Substitutions in a nanobody designed against an Acinetobacter OmpA family protein

Target, an Acinetobacter OmpA family protein or one domain of it: MEKLSVQGHSDNIGSEEFNHQLSEQRAQSVANIALKHGFSKDNIQAIGYGSSKPIKSNDTEEGRSENRRVSIIIVP

Starting nanobody (VHH): QVQLQESGGGLVQPGGSLRLSCAASGSSVSISFVGWYRQAPGKQREPVAISFTPRITFYAEPVKGRFTISRDNAQNKVYLQMNSLKPEDTAVYYCWLFDYNTLEESWGQGTQVTVSS

Folding the sequences together gives this model.
């Protein structure tokens, strides 16, 4: 059965530890909604990456806003 | 402000078909969980079809094989194709959206589907 990896991300403002916890909390909040609406808990995981995987520059607020995101990946 | 507007409901005979449409604004369907719920008189709102990703979809057992949820990311819409309709499908159908970037859950106003002779 396919699994969901709910992956949280932050911008680079704040400590690495804070950003990891924040990004994991965001991912867990999304995972909790999937569970509430019928997704099986055995097939979903939430992972926080902090600021380690930016998709835009953290030097502008526009780029930081895009880095503050959740990505959902299907894992075999 | 996320807004969801359903359309396409109505009165149909058993065995007929309807296609529900949900237009979303204030959020993008492509970064959201989306779905359809229904509520018959005197019953609790229940899930009908939920798309967690374009490839991972939940269907309630009574509608499997008859209903299909789909997305149109370009028009920011969600659809529910309902085939082989039965009287027990009579309910108000609600569009549901959860934007997983803003963590906001939103519901439409509902559209009535009535299946009767």
């Amino acid at each position: 059965m396919e699994k969901l990896s709910v992956q949280g991300h932050s911008d680079n403002i704040g400590s690495e530890e804070f950003n990891h916890q924040l990004s994991e909390q965001r991912a867990q909040s999304v995972a909790n909604i999937a569970l509430k609406h019928g997704f099986s808990k055995d097939n979903i995981q939430a992972i926080g990456y902090g600021s380690s995987k930016p998709i835009k520059s953290n030097d502008t607020e526009e780029g930081r806003s895009e880095n503050r995101r959740v990505s959902i990946i299907i894992v075999p | 402000q996320v807004q969801l507007q359903e359309s396409g409901g109505g009165l149909v005979q058993p065995g007929g078909s309807l296609r529900l449409s949900c237009a979303a604004s204030g959020s993008s369907v492509s970064i959201s969980f989306v779905g359809w719920y229904r509520q018959a008189p005197g019953k609790q709102r229940e899930p009908v079809a939920i798309s967690f990703t374009p490839r991972i979809t939940f269907y309630a057992e009574p509608v499997k094989g008859r209903f299909t949820i789909s997305r149109d990311n370009a028009q920011n819409k969600v659809y529910l194709q309902m085939n082989s309709l039965k009287p027990e499908d009579t309910a108000v159908y609600y569009c549901w959206l959860f934007d997983y970037n803003t963590l906001e859950e939103s519901w439409g106003q509902g559209t009535q589907v009535t299946v009767s002779s």

The site on the target combines a helical face (R26, V30, I33, A34, H37), strand residues (L4, R69, V70, I72, I74) and loop residues (E2, G38, F39). Both chains are numbered sequentially, without an antibody numbering scheme. All structures and outcomes here come from computational predictions of the interface, not from measurements. Each variant is compared with the parent sequence, the best design up to that point.

The first variant makes W96->Y in CDR3, where the tryptophan lies against target I33 and H37. Computed binding goes down sharply, and the nanobody can no longer be placed reliably. The smaller, more polar ring may be unable to cover this end of the helix.

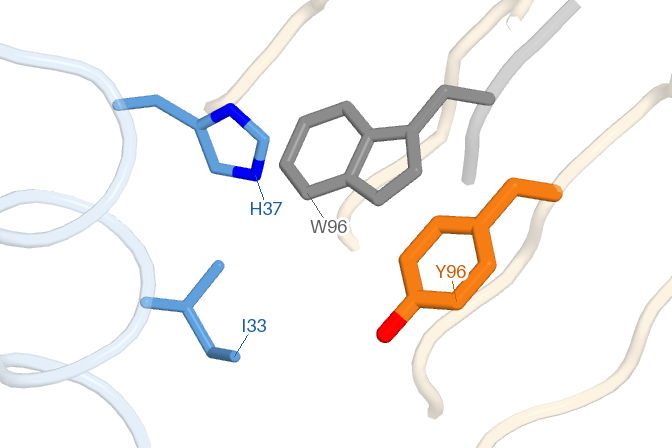
W96->Y beside target I33 and H37, with the old side chain gray, the new one orange and target residues blue. Each close-up shows one of several predicted models, with close polar atoms joined by dashes; only those that persist from model to model count as bonds in the text.

The next variant combines I50->V and I56->S in CDR2 with Y100->P and L103->V in CDR3. In the parent, I50 meets target H37, I56 meets target L4, F39 and I74, Y100 covers target V30, V70 and I72, and L103 grazes the helix. Predicted affinity decreases. P100 keeps the tyrosine's partners and V103 stays peripheral, while V50 and S56 hardly reach the target. Lost CDR2 packing is a plausible cause, though no substitution is isolated.

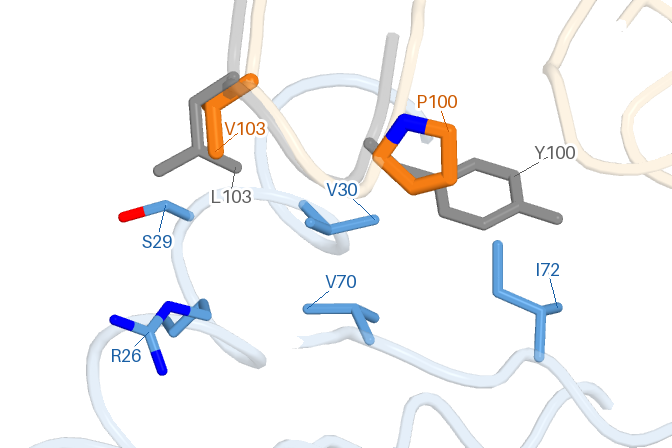
Y100->P and L103->V with target R26, S29, V30, V70 and I72.

R55->T, I56->P, F98->Y and L103->H come together. Binder R55 forms a salt bridge with target E2 and shares target I74 with binder I56, while F98 rests on target V30 and I33 and L103 skims the helix. The set is predicted to be very damaging. No dependable model of the complex results, so contacts cannot explain why.

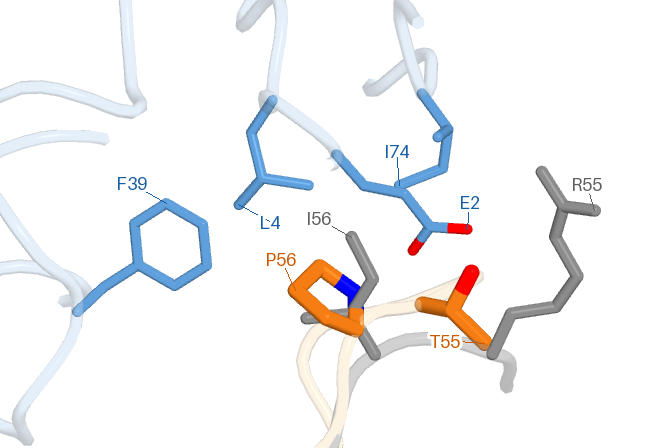
I56->P and R55->T with target E2, L4, F39 and I74.

Another variant joins I56->P and F98->Y, at those same hydrophobic contacts, with L103->G at the rim and I31->S at a CDR1 position without lasting contact. The calculation strongly disfavors it. Y98 keeps its helix contacts, but binder P56 and T53 both lose target I74. The backbone hydrogen bond from binder N101 to target R26 goes too, as does the salt bridge from binder E105 to target K36. Proline may distort CDR2, although the other substitutions could contribute.

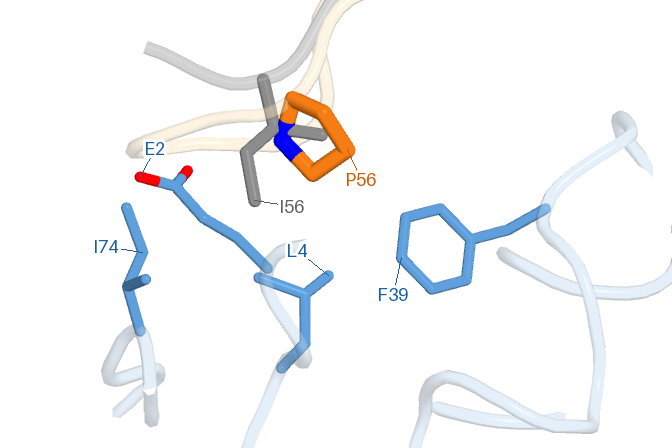
I56->P with target E2, L4, F39 and I74.

T53->D changes a CDR2 threonine that sits against target I74. Computed binding goes down. The aspartate still reaches I74, but binder R55 loses its salt bridge to target E2. A carboxylate is probably costly to strip of water beside this nonpolar surface.

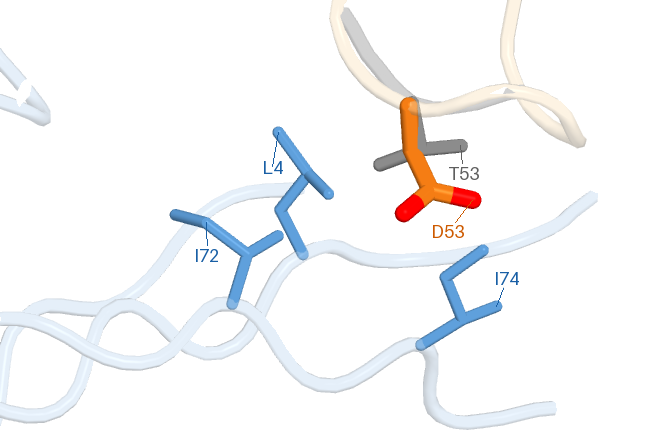
T53->D with target L4, I72 and I74.

In CDR1, F33->I replaces a ring that spans target V30 and A34 on the helix and I72 on a strand. Predicted affinity decreases greatly. The isoleucine packs only against target I33, binder T53 shifts from target I74 to I72, and binder R55 loses target E2 and I74. The ring's reach seems to help seat the nanobody across helix and strand.

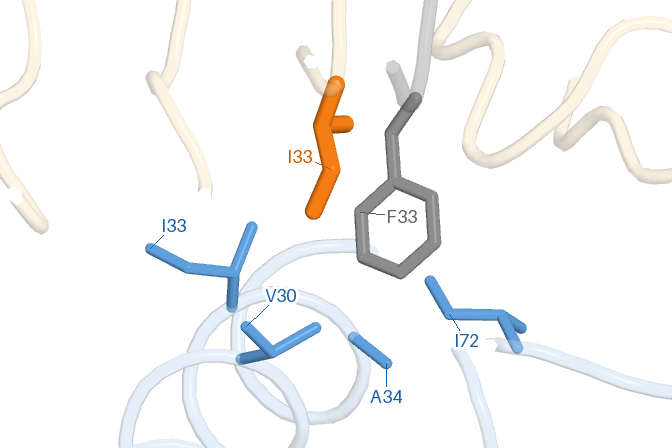
F33->I with target V30, I33, A34 and I72.

T53->V returns to the threonine on target I74. This substitution is predicted to be advantageous and enters the parent sequence. Valine touches target L4 and I72 as well as I74, and binder F33 gains target I33. Exchanging a hydroxyl for a methyl barely alters size, so, together with the aspartate result, this suggests a preference for nonpolar chemistry here.

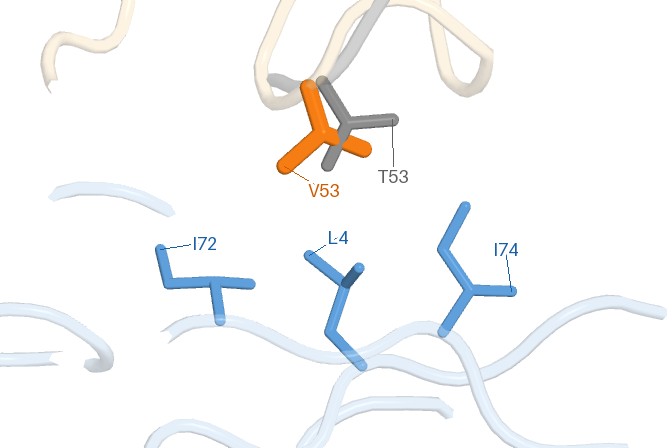
T53->V with target L4, I72 and I74.

The next variant carries I50->L, F98->L, Y100->R and L103->Q. The original I50 and F98 lie on the target helix, Y100 covers target V30, V70 and I72, and L103 is marginal. Computed binding goes down steeply, with no reliable arrangement of the two chains. A charge on the hydrophobic patch under Y100 could be responsible, but there are no contacts to confirm it.

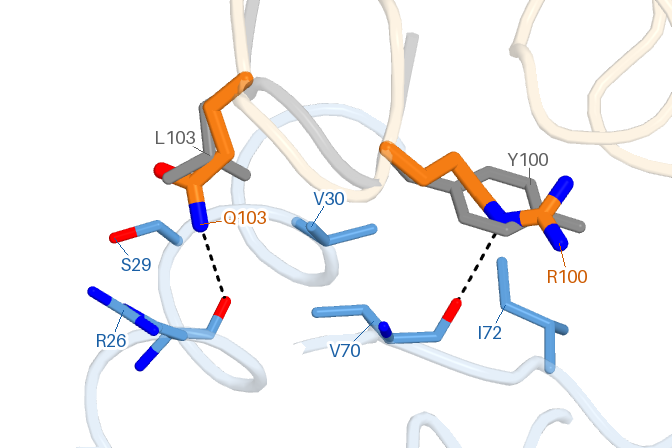
Y100->R and L103->Q with target R26, S29, V30, V70 and I72.

I56->D alters only the isoleucine lying on target L4, F39 and I74. It is strongly disfavored by the calculation. Aspartate keeps L4 and F39 but loses I74, and the salt bridge from binder R55 to target E2 breaks. A negative charge likely suits neither the hydrophobic patch nor the nearby glutamate.

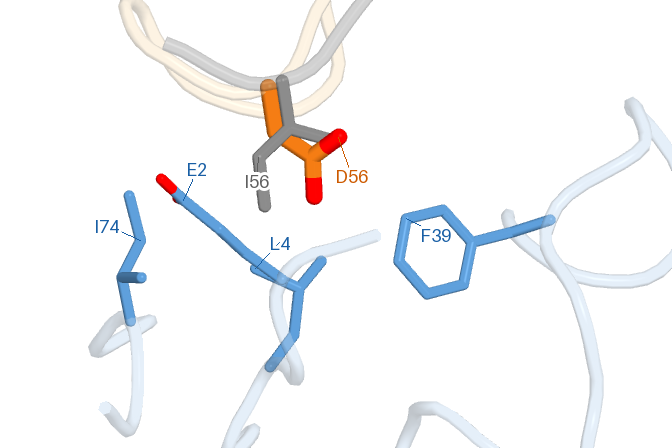
I56->D with target E2, L4, F39 and I74.

I31->S is now paired with F52->Y in CDR2. Binder I31 has no lasting contact, whereas F52 rests on target A34 and F39. Predicted affinity increases, and both substitutions are carried forward. Y52 retains the ring's packing and adds hydrogen bonds to the backbone of target H37 and F39, although binder E105 loses its salt bridge to target K36. S31 stays off the target, which makes the new hydroxyl an appealing explanation, but the pair's effects are not separated.

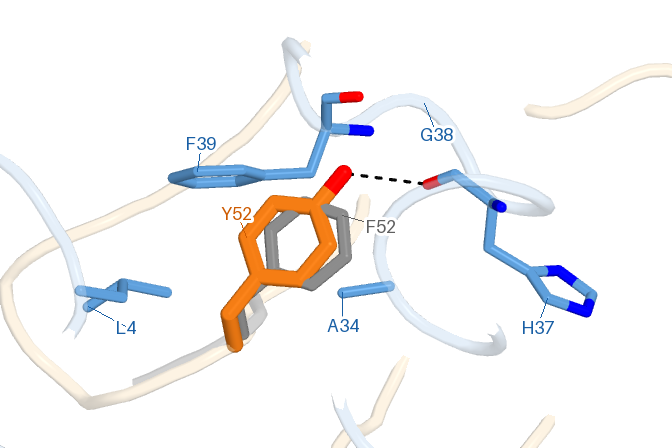
F52->Y with target L4, A34, H37, G38 and F39.

V29->I, I56->V, F58->N and D99->N follow together. Binder V29 and D99 make no consistent contact, I56 now touches target E2, L4, F39 and I74, and F58 only brushes target G38. Computed binding goes up, and all four join the parent sequence. N58 hydrogen bonds to the backbone of target G38, V56 keeps all its partners but L4, and I29 and N99 remain out of contact. Packing on target H37 passes from binder I50 to framework residue Y37. The added bond to the target loop may help, though the gain belongs to the set.

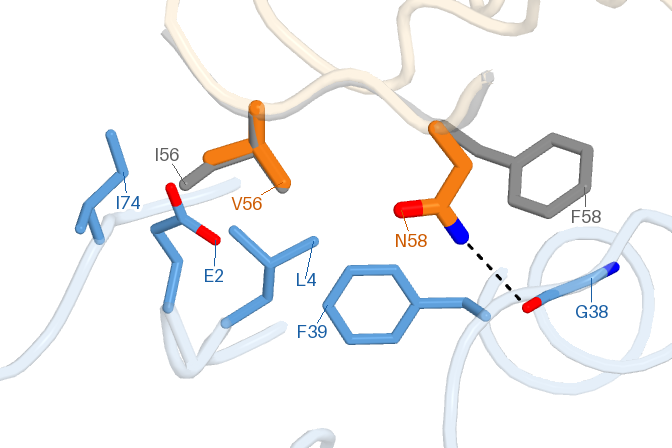
I56->V and F58->N with target E2, L4, G38, F39 and I74.

A CDR2 variant makes Y52->V, R55->N, V56->I and N58->S. In the parent, Y52 and N58 bond to the target backbone from H37 to F39, and both V56 and R55, by now without its salt bridge, touch target I74. Predicted affinity decreases by a large margin. V52 meets target L4 and F39 but loses A34 and the hydrogen bonds, and N55 only grazes target E2. Binder I56 regains target L4, and S58 bonds to the backbone of target H37 and touches F39, apparently too little to compensate.

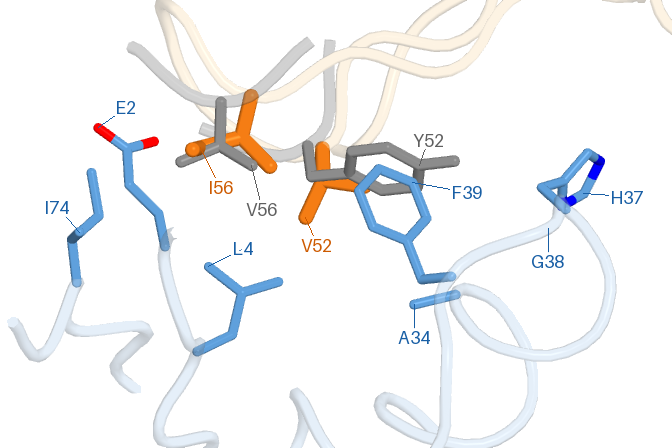
V56->I and Y52->V with target L4, A34, H37, F39 and I74.

The same positions, starting from the same contacts, next receive Y52->F, R55->G, V56->I and N58->K. This combination is disfavored by the calculation. F52 keeps target A34 and F39, I56 keeps the valine's partners and K58 lies against target G38, but the hydrogen bonds from positions 52 and 58 vanish and G55 leaves the interface. The milder loss than in the preceding variant is consistent with both the ring and the hydroxyl of Y52 being useful, without proving it.

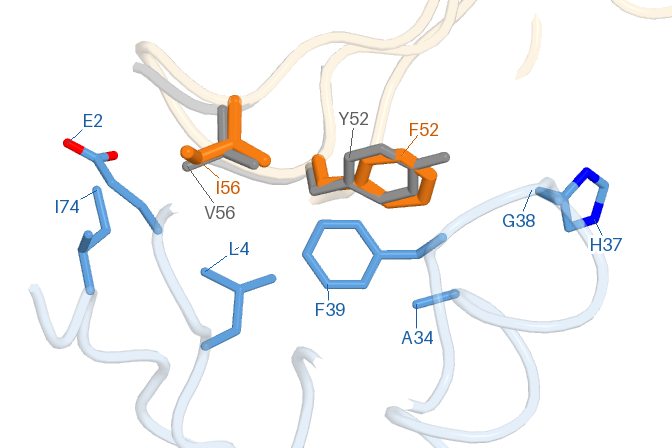
Y52->F and V56->I with target L4, A34, H37, F39 and I74.

F33->R, Y52->L, W96->F and L103->M involve all three CDRs. Binder F33 covers target V30, I33, A34 and I72, Y52 engages target A34, H37 and F39, W96 meets target I33 and H37, and L103 grazes target V30. The variant is predicted to be severely damaging and yields no trustworthy complex. Changing three aromatic contacts at once, one to a charged residue, probably removes too much packing.

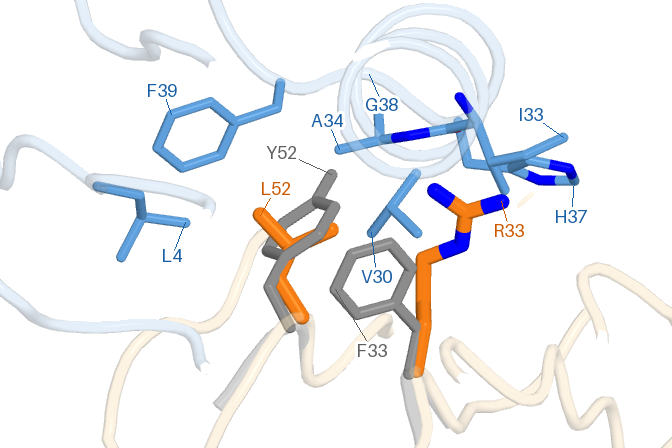
Y52->L and F33->R, laid onto the parent's pose, with target V30, I33, A34, H37 and F39.

Another variant makes R55->P, F98->L, Y100->F and L103->R. Beforehand, R55 touches target I74, F98 and Y100 both cover target V30, and L103 just reaches it. Computed binding goes down. L98 and F100 both lose target V30, P55 scarcely meets the target, and binder F33 and W96 lose target I33. R103 packs against target V30 and R26, bringing two positive charges close, and binder N101 loses its bond to R26. Thinner packing and repulsion may outweigh the contacts gained by binder I50 and E105, including the restored salt bridge to target K36.

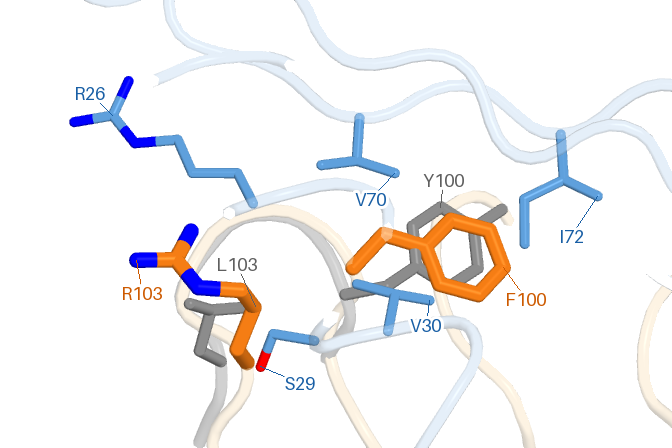
Y100->F and L103->R with target R26, S29, V30, V70 and I72.

F98->Y alone adds a hydroxyl to the ring on target V30 and I33. It is predicted to be tolerated, with about the same computed binding, and the parent sequence keeps F98. Tyrosine makes the same contacts, suggesting that the earlier variants containing it suffer mainly from their other substitutions, although their parent differs.

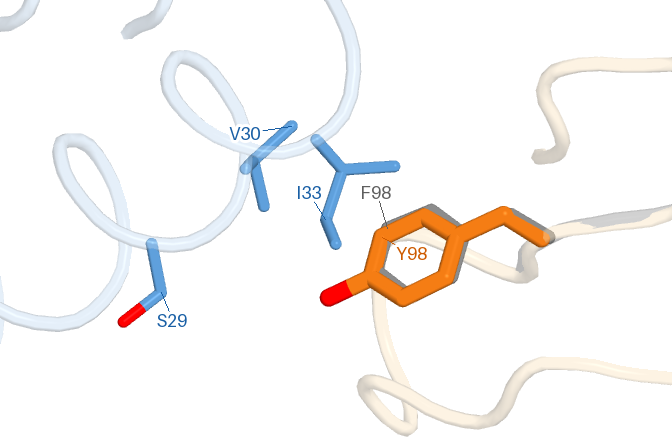
F98->Y with target S29, V30 and I33.

The best design overall carries V29->I, I31->S, F52->Y, T53->V, I56->V, F58->N and D99->N. Its predicted affinity increases greatly over the start, and its interface is modelled with confidence.

Final nanobody: QVQLQESGGGLVQPGGSLRLSCAASGSSISSSFVGWYRQAPGKQREPVAISYVPRVTNYAEPVKGRFTISRDNAQNKVYLQMNSLKPEDTAVYYCWLFNYNTLEESWGQGTQVTVSS

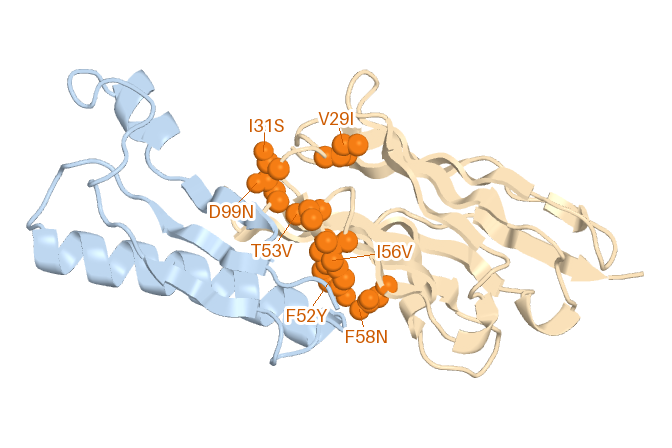
The whole final complex, with the target pale blue, the binder pale orange and side chains that differ from the start as orange spheres.

Against this target, the predictions favor aromatic cover for the helix and adjoining strand: binder F33 across target V30, I33, A34 and I72, W96 on target I33 and H37, and phenylalanine or tyrosine at binder position 98. Binder Y100 and N101 extend the interface toward target V70 and R26, and Y37 hydrogen bonds to target H37, though none of these three is tested alone.

In CDR2, the calculations favor nonpolar branched side chains at positions 53 and 56, around target I74. They also favor designs whose hydrogen-bonding side chains, Y52 and N58, reach the target backbone from H37 to F39. The starting salt bridges appear dispensable, since the best design has neither. The clearest things to avoid for predicted affinity are aspartate at binder position 53 or 56 and smaller side chains at 33 or 96. Combined substitutions also argue, less firmly, against proline at 56, losing the ring at 52 and placing a positive charge beside target R26.